User: How does a binder grip a mostly helical surface where acidic and basic side chains lie among exposed hydrophobic ones? The target is an ArsR family transcriptional regulator from Desulfosporosinus, and the binder is a nanobody, numbered sequentially along its chain.

Target: MEEQIISMKSDFFKALAHPTRVRILERLAKNNEEVCVCELIEDLGVEQSNLSQHLSILRKQQIITSTKVGLRVMYRIKYPEVLTILENVQKILAQQFREGEAMMRHLAER

Starting nanobody: QVQLQESGGGLVQAGDSLRLSCAASGRTLDISTVGWFRQAPGKEREFVAGIFWYIGGTHYADFVKGRFTISRDNVKNTVYLQMNSLKPEDTAVYYCAAMLRARRTTDPEDFDYWGQGTQVTVSS

Predicted structure:
């Protein structure tokens, strides 16, 4: 039981672990509304078949969901907690960068 | 630890626009979520808009209906609220609030730090 949940957590993080998928999620985060595939292609500069593959990975983990509006397929983040994860990651990276700047400044004062 | 100061309020006519600013100082690296709230006389403080400090993800109260936009400038450590198509019902004191946790919330009790508020008055 606990081992299965650990594996599910690992698979969830694997779905996030790609630069294009992070860019998709952060693009979706900037709108309170759904985003169409055409906007994602334009904004991210990613070839359509490549984008479709990444969207499928995210959808299979239920990180994003889609809705058909007329002839368009629209995507949104299904769970707001995904954005909380990404925000915390970037906060950690910002802290690491600040620590590195302090180290470089200390060394330069020699 | 974190200090917030709002500015940009004033008296305007219905249909006008205003941009509010919330300047953050102190331990700004610790901020994760910033929100705008408002309070009209005799009413409860209510959520207007929120933003994640680092990734810029946003959320809005239903009454906003696309009229207001929250944004941030990480260089200036400032969060903005662009208010368009203002109505007399938007008259209130607007507060900036920050919390050190990343959370998509509309509850004022989740926020740890508050500004002093800036008055917005919309006349017909």
């Amino acid at each position: 039981m606990e081992e299965q949940i650990i594996s599910m957590k690992s698979d969830f993080f694997k779905a996030l672990a790609h630069p294009t998928r992070v860019r998709i999620l952060e693009r979706l985060a900037k709108n309170n509304e759904e985003v169409c595939v055409c906007e994602l292609i334009e904004d991210l500069g990613v070839e359509q078949s490549n984008l479709s593959q990444h969207l499928s990975i995210l959808r299979k983990q239920q990180i994003i969901t889609s809705t058909k509006v007329g002839l368009r397929v629209m995507y949104r983040i299904k769970y707001p907690e995904v954005l909380t994860i990404l925000e915390n990651v970037q906060k950690i990276l910002a802290q690491q960068f600040r620590e590195g700047e302090a180290m470089m400044r200390h060394l330069a004062e020699r | 630890q974190v200090q917030l100061q709002e500015s940009g309020g004033g008296l305007v006519q219905a249909g006008d626009s205003l941009r509010l600013s919330c300047a953050a100082s102190g331990r700004t690296l610790d901020i994760s979520t910033v929100g705008w709230f408002r309070q009209a006389p005799g009413k409860e403080r209510e959520f207007v808009a929120g933003i994640f400090w680092y990734i810029g993800g946003t959320h809005y109260a239903d009454f906003v209906k696309g009229r207001f936009t929250i944004s941030r400038d990480n260089v200036k450590n400032t969060v903005y609220l662009q208010m368009n198509s203002l109505k007399p019902e938007d008259t209130a004191v607007y507060y900036c609030a920050a919390m050190l946790r990343a959370r998509r919330t509309t509850d004022p009790e989740d926020f740890d730090y508050w500004g002093q508020g800036t008055q917005v008055t919309v006349s017909s």

Expert: It has to cover the hydrophobic groups while offering partners to the polar ones it takes out of water. All structures and binding effects discussed here are computed, not measured.

User: What does Y54R in CDR2 do?

Expert: Predicted binding is reduced, so the starting design remains the incumbent, the best so far. Tyrosine lies against target E87, Q90, K91 and A94. Arginine gains a salt bridge to E87, but loses A94 and brings positive charge near K91, while binder W53 loses its hydrogen bond to E87. These costs probably outweigh the bridge.

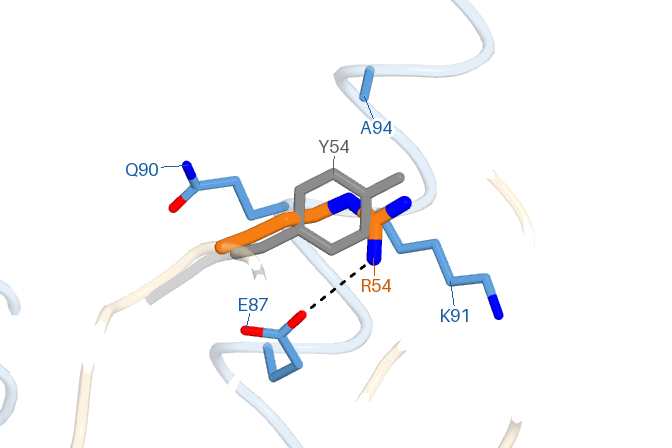
Y54R, with the old side chain gray, the new one orange, and target E87, Q90, K91 and A94 blue. Only one of the repeated predictions is pictured each time, with dashes for its possible hydrogen bonds; the description keeps to bonds found in a majority of the models.

User: And L29D in CDR1?

Expert: This variant is predicted to bind more tightly and becomes the incumbent. Leucine simply rests against target R98. Aspartate keeps that contact and adds a salt bridge, the likely source of the gain.

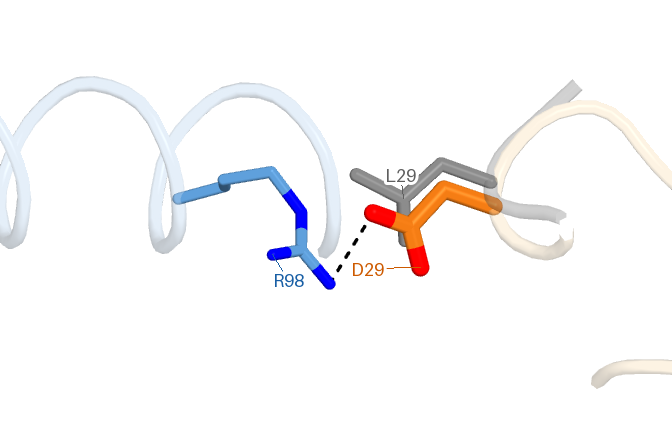
L29D beside target R98.

User: What about G56Y and G57A in CDR2, with R104K in CDR3?

Expert: Predicted binding is essentially unchanged, and the incumbent stays. Like the glycines, Y56 and A57 only graze the target. Lysine gives up arginine's hydrogen bonds to target N32 and the A29 backbone, while binder A102 gains one to target T84. Losses and gains may cancel.

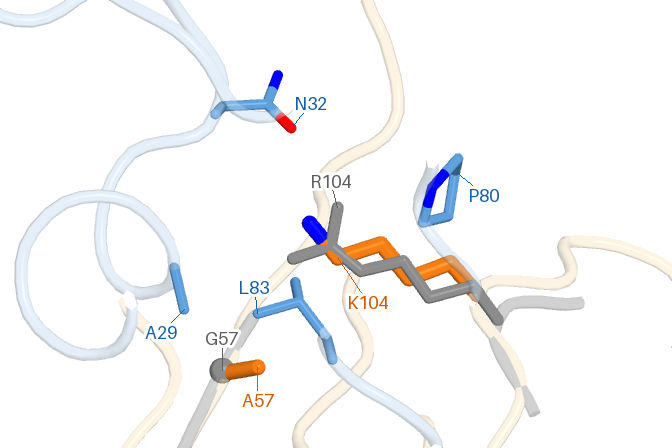
R104K and G57A with target A29, N32, P80 and L83.

User: How do I55V, G56V and T58S, all in CDR2, fare?

Expert: Predicted binding is greatly reduced, with no reliable pose to interpret. In the incumbent, I55 sits against target E26, L86, E87 and Q90, and T58 pairs backbones with target A29. Shortening I55 or stiffening the loop at G56 could disturb this, but the step cannot separate the replacements.

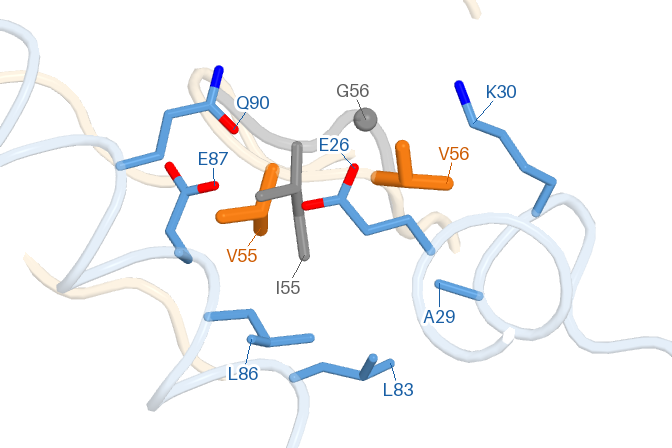
I55V and G56V laid onto the earlier pose, near target E26, K30, L86, E87 and Q90.

User: What happens with S32H in CDR1?

Expert: It is predicted to bind much more weakly. Serine hydrogen-bonds to target K91, whereas histidine bonds to target E87. Binder D30 trades its backbone bond to K91 for a salt bridge, and D29 loses packing against target R98. The larger ring seems to displace the loop.

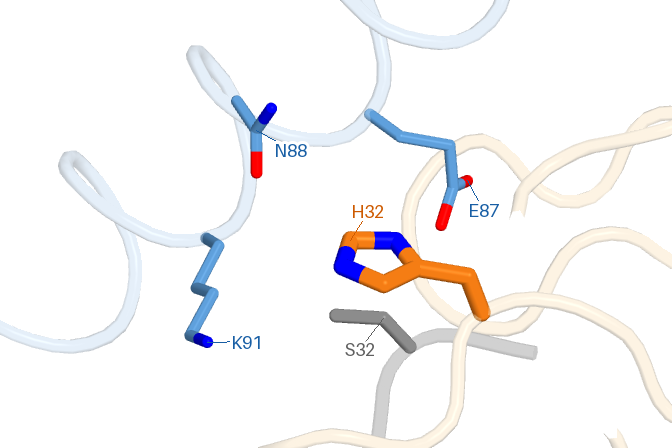
S32H with target E87, N88 and K91.

User: And D30N, Y54M and R104H, one in each CDR?

Expert: Predicted binding is sharply reduced. Position 30 loses its backbone bond to target K91. Methionine keeps the backbone bonds at 54 but no longer covers target K91 and A94, and histidine exchanges arginine's hydrogen bonds for contact with target P80. The looser hold on K91 may matter, though no replacement is isolated.

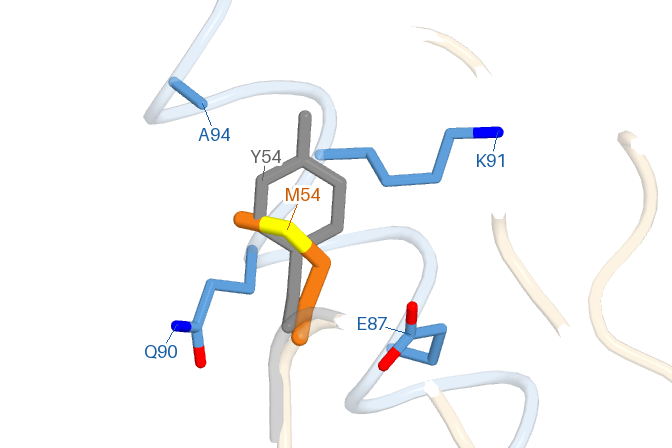
Y54M with target E87, Q90, K91 and A94.

User: What follows from T33M in CDR1, together with I55T and R104Y?

Expert: The combination is predicted to bind more weakly. Neither residue at 33 makes lasting target contact. Threonine adds a hydrogen bond to target E87 but loses E26. Tyrosine keeps the bond to target N32 and meets P80 and L83, but drops the bond to A29. The cause could lie in any of these.

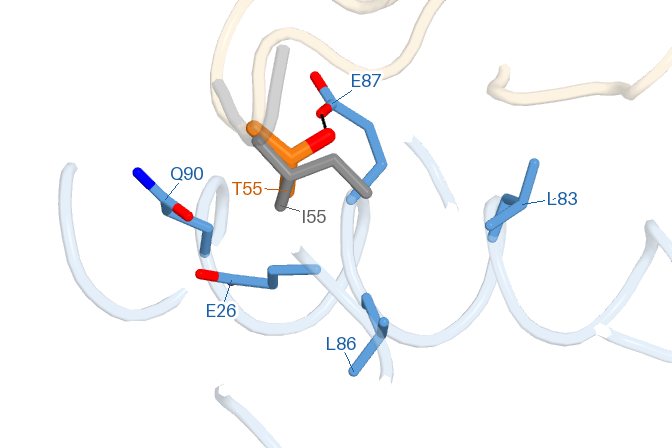
I55T with target E26, L83, L86, E87 and Q90.

User: How about D30W in CDR1, with F52W and W53H in CDR2?

Expert: Predicted binding is greatly reduced, and the complex cannot be placed with confidence. The incumbent's F52 rests on target L83 and E87, while D30 and W53 make backbone hydrogen bonds to target K91 and E87, respectively. A bulkier ring at 52 might crowd the helix, but that is conjecture.

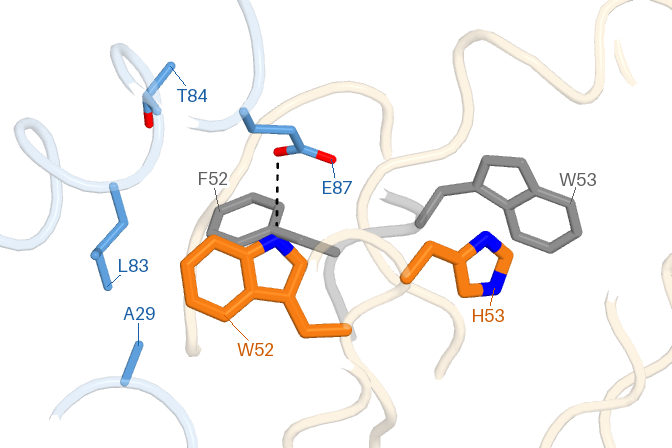
F52W and W53H with target A29, L83, T84 and E87.

User: What do D30Y, T58M and R104W do together?

Expert: They reduce predicted binding. The backbone bonds at 30 and 58 survive, and methionine adds contact with target K30. Tryptophan lies on target P80 and L83, giving up arginine's bonds to target A29 and N32. More hydrophobic contact is apparently not enough here.

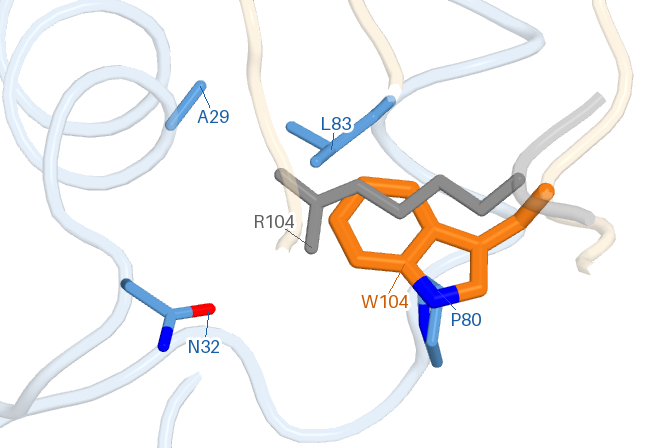
R104W with target A29, N32, P80 and L83.

User: And Y54F and I55T, with L100Y in CDR3?

Expert: This design is predicted to bind far more weakly, and no dependable pose emerges. In the incumbent, all three positions make backbone hydrogen bonds to the target stretch bearing E87, Q90 and K91. Altering them together may unsettle the hold of both loops on that helix.

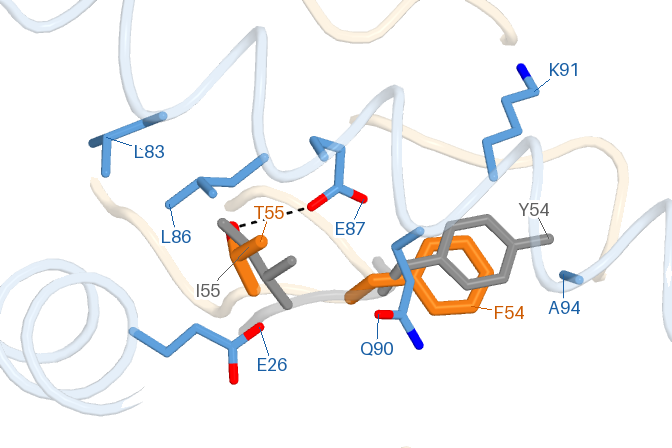
I55T and Y54F with target E26, L86, E87, Q90, K91 and A94.

User: What does D30Y do alone?

Expert: Predicted binding is reduced. The backbone bond to target K91 persists, and binder A102 gains one to target T84, so the contacts do not explain the drop. Aspartate may offer longer-range attraction to K91. This replacement could also account for some of the loss when combined with T58M and R104W.

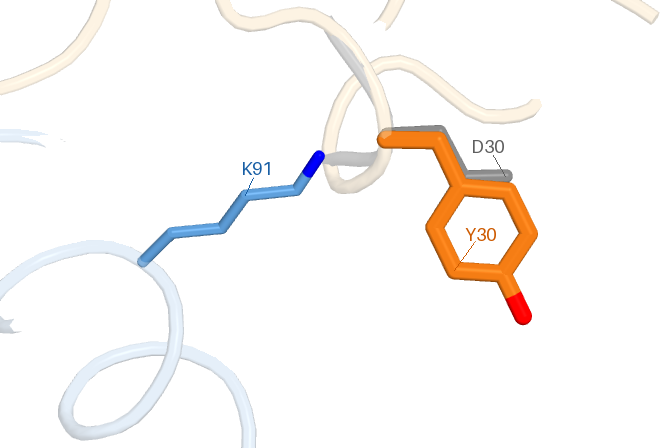
D30Y beside target K91.

User: What about D29L with F52L and Y54V?

Expert: Much weaker binding is predicted, without a trustworthy pose. Restoring leucine removes the charge that pairs with target R98, undoing the earlier gain. The other replacements remove aromatic rings that cover target L83, E87, Q90, K91 and A94, plausibly adding to the loss.

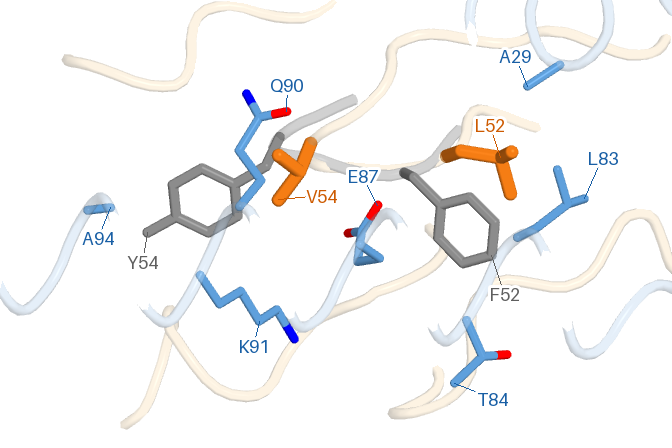
Y54V and F52L with target L83, E87, Q90, K91 and A94.

User: How does I55Y fare by itself?

Expert: Predicted binding is greatly reduced, and the binder's placement becomes uncertain. Isoleucine fits between target E26 on one helix and L86, E87 and Q90 on another. A long, rigid phenol is probably too large for that space.

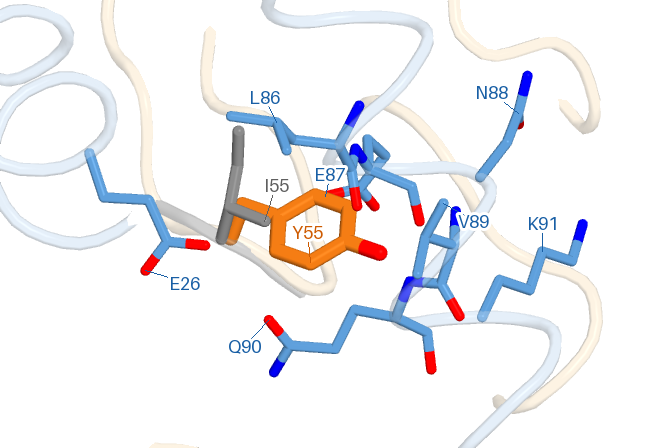
I55Y laid onto the earlier pose, near target E26, L86, E87 and Q90.

User: And G57D in CDR2?

Expert: It is predicted to bind much more weakly. Glycine only brushes target A29, whereas aspartate presses a charge against hydrophobic target L83. Binder Y54 loses its bond to target Q90, and I55 and D29 lose packing against target E26 and R98, respectively. The mismatch may shift the whole binder.

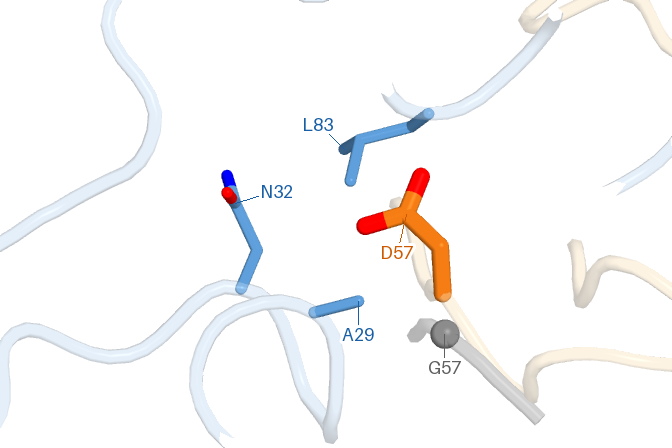
G57D with target A29, N32 and L83.

User: What do D29Q, T58M and R104H do together?

Expert: Predicted binding is improved, and this design becomes the incumbent. Glutamine stays against target R98 without the salt bridge. Methionine keeps the backbone pairing with target A29 and reaches K30, while histidine trades arginine's hydrogen bonds for contact with target P80. Binder F52 and Y60 also gain contact with target T84 and N32, respectively. Broader packing may outweigh the lost polar bonds, but no single replacement can take the credit.

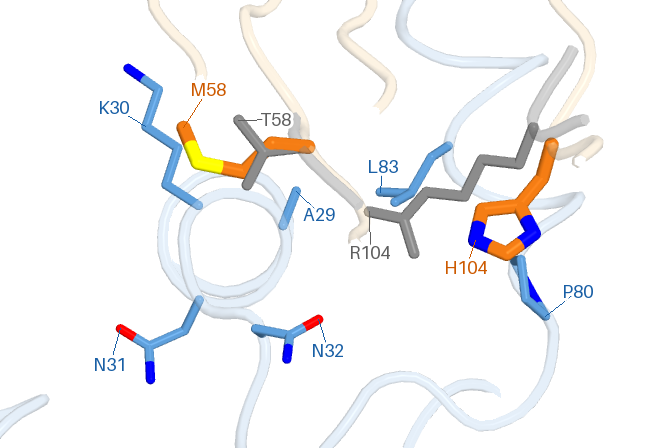
T58M and R104H with target A29, K30, N32, P80 and L83.

User: On that background, what does S32Y do?

Expert: Predicted binding is sharply reduced. Tyrosine abandons serine's bond to target K91, bonding to T84 and leaning on E87 instead. Binder L100 also loses its bond to K91, and I55 and A102 lose some packing. As with histidine, a ring here seems to disturb the surrounding contacts.

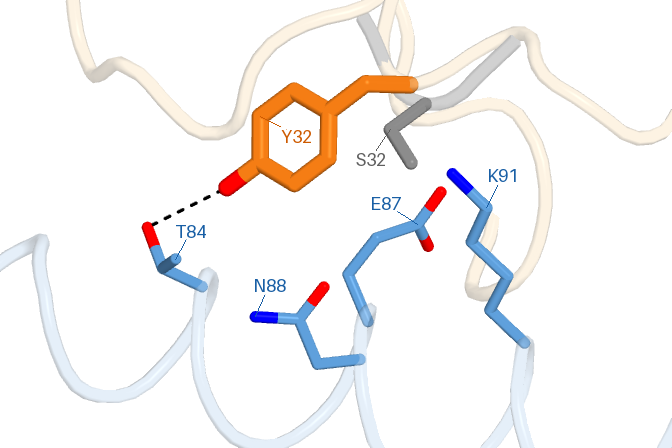
S32Y with target T84, E87, N88 and K91.

User: What about I55T on its own?

Expert: The variant is predicted to bind more weakly. Threonine adds a hydrogen bond to target E87 but no longer reaches E26 or L83. Filling this space with hydrocarbon appears to be worth more than the extra bond.

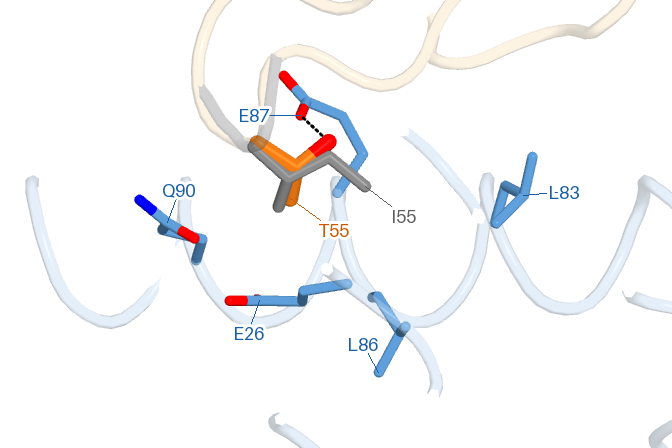
I55T among target E26, L83, L86, E87 and Q90.

User: And S32R?

Expert: Predicted binding is greatly reduced. Arginine bonds to target N88 but puts a like charge beside K91, serine's former partner. Binder D30 and W53 lose their backbone bonds, and F52 leaves target T84. Bulk is the likely problem shared by all three replacements at 32, with repulsion added here.

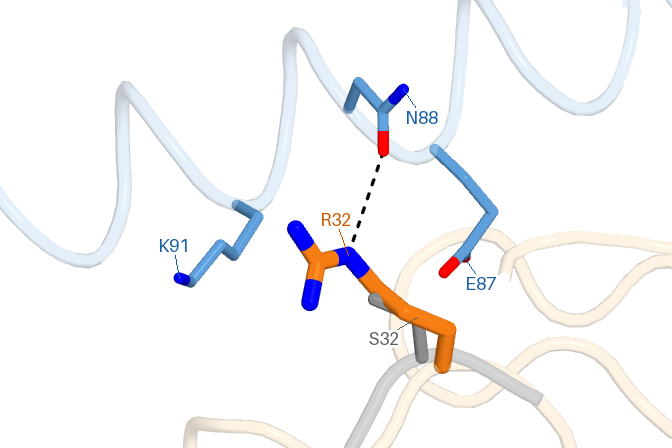
S32R with target E87, N88 and K91.

User: What happens with D30M, Y54K and I55W?

Expert: Far weaker binding is predicted, with no credible pose. The step removes an acid near target K91, puts a positive charge where tyrosine covers that lysine, and sets a large ring in isoleucine's place beside target L86. Each echoes an unfavorable single replacement, though their shares are unknown.

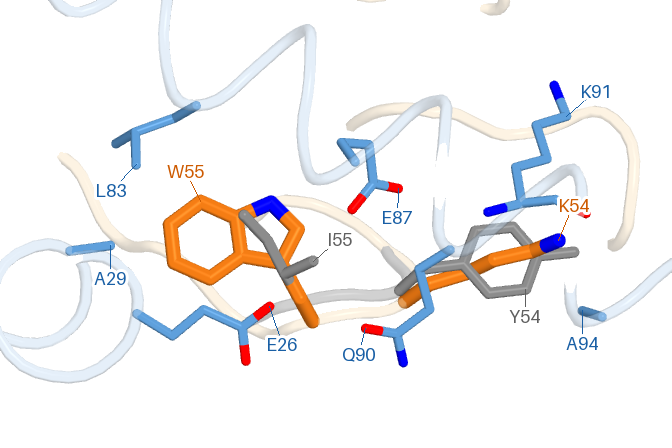
I55W and Y54K laid onto the earlier pose, near target E26, L83, E87, Q90 and K91.

User: Which design is best overall?

Expert: The incumbent carrying L29Q, T58M and R104H relative to the start, which is predicted to bind more tightly than the starting nanobody.

Final nanobody: QVQLQESGGGLVQAGDSLRLSCAASGRTQDISTVGWFRQAPGKEREFVAGIFWYIGGMHYADFVKGRFTISRDNVKNTVYLQMNSLKPEDTAVYYCAAMLRARHTTDPEDFDYWGQGTQVTVSS

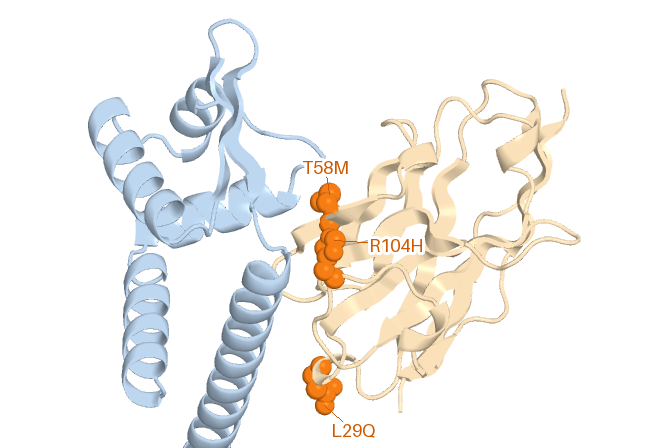
The final complex, with the target pale blue, the binder pale orange and the changed side chains as orange spheres.

User: What does this target want from a binder?

Expert: The predictions favor a close fit around target E87, Q90 and K91, held by backbone hydrogen bonds involving binder positions 30, 53, 54, 55 and 100. They favor small, polar serine at 32, tyrosine's broad ring at 54, aliphatic isoleucine at 55, and aspartate over tyrosine at 30. Binder F52 covers target L83, though its role is never isolated.

The edges allow more variety. Aspartate is preferred to leucine at 29, facing target R98, and glutamine there does better still when combined with methionine at 58 and histidine at 104. The predictions argue against bulk at 32, a large ring or small polar group at 55, an acid at 57, and positive charge beside target K91.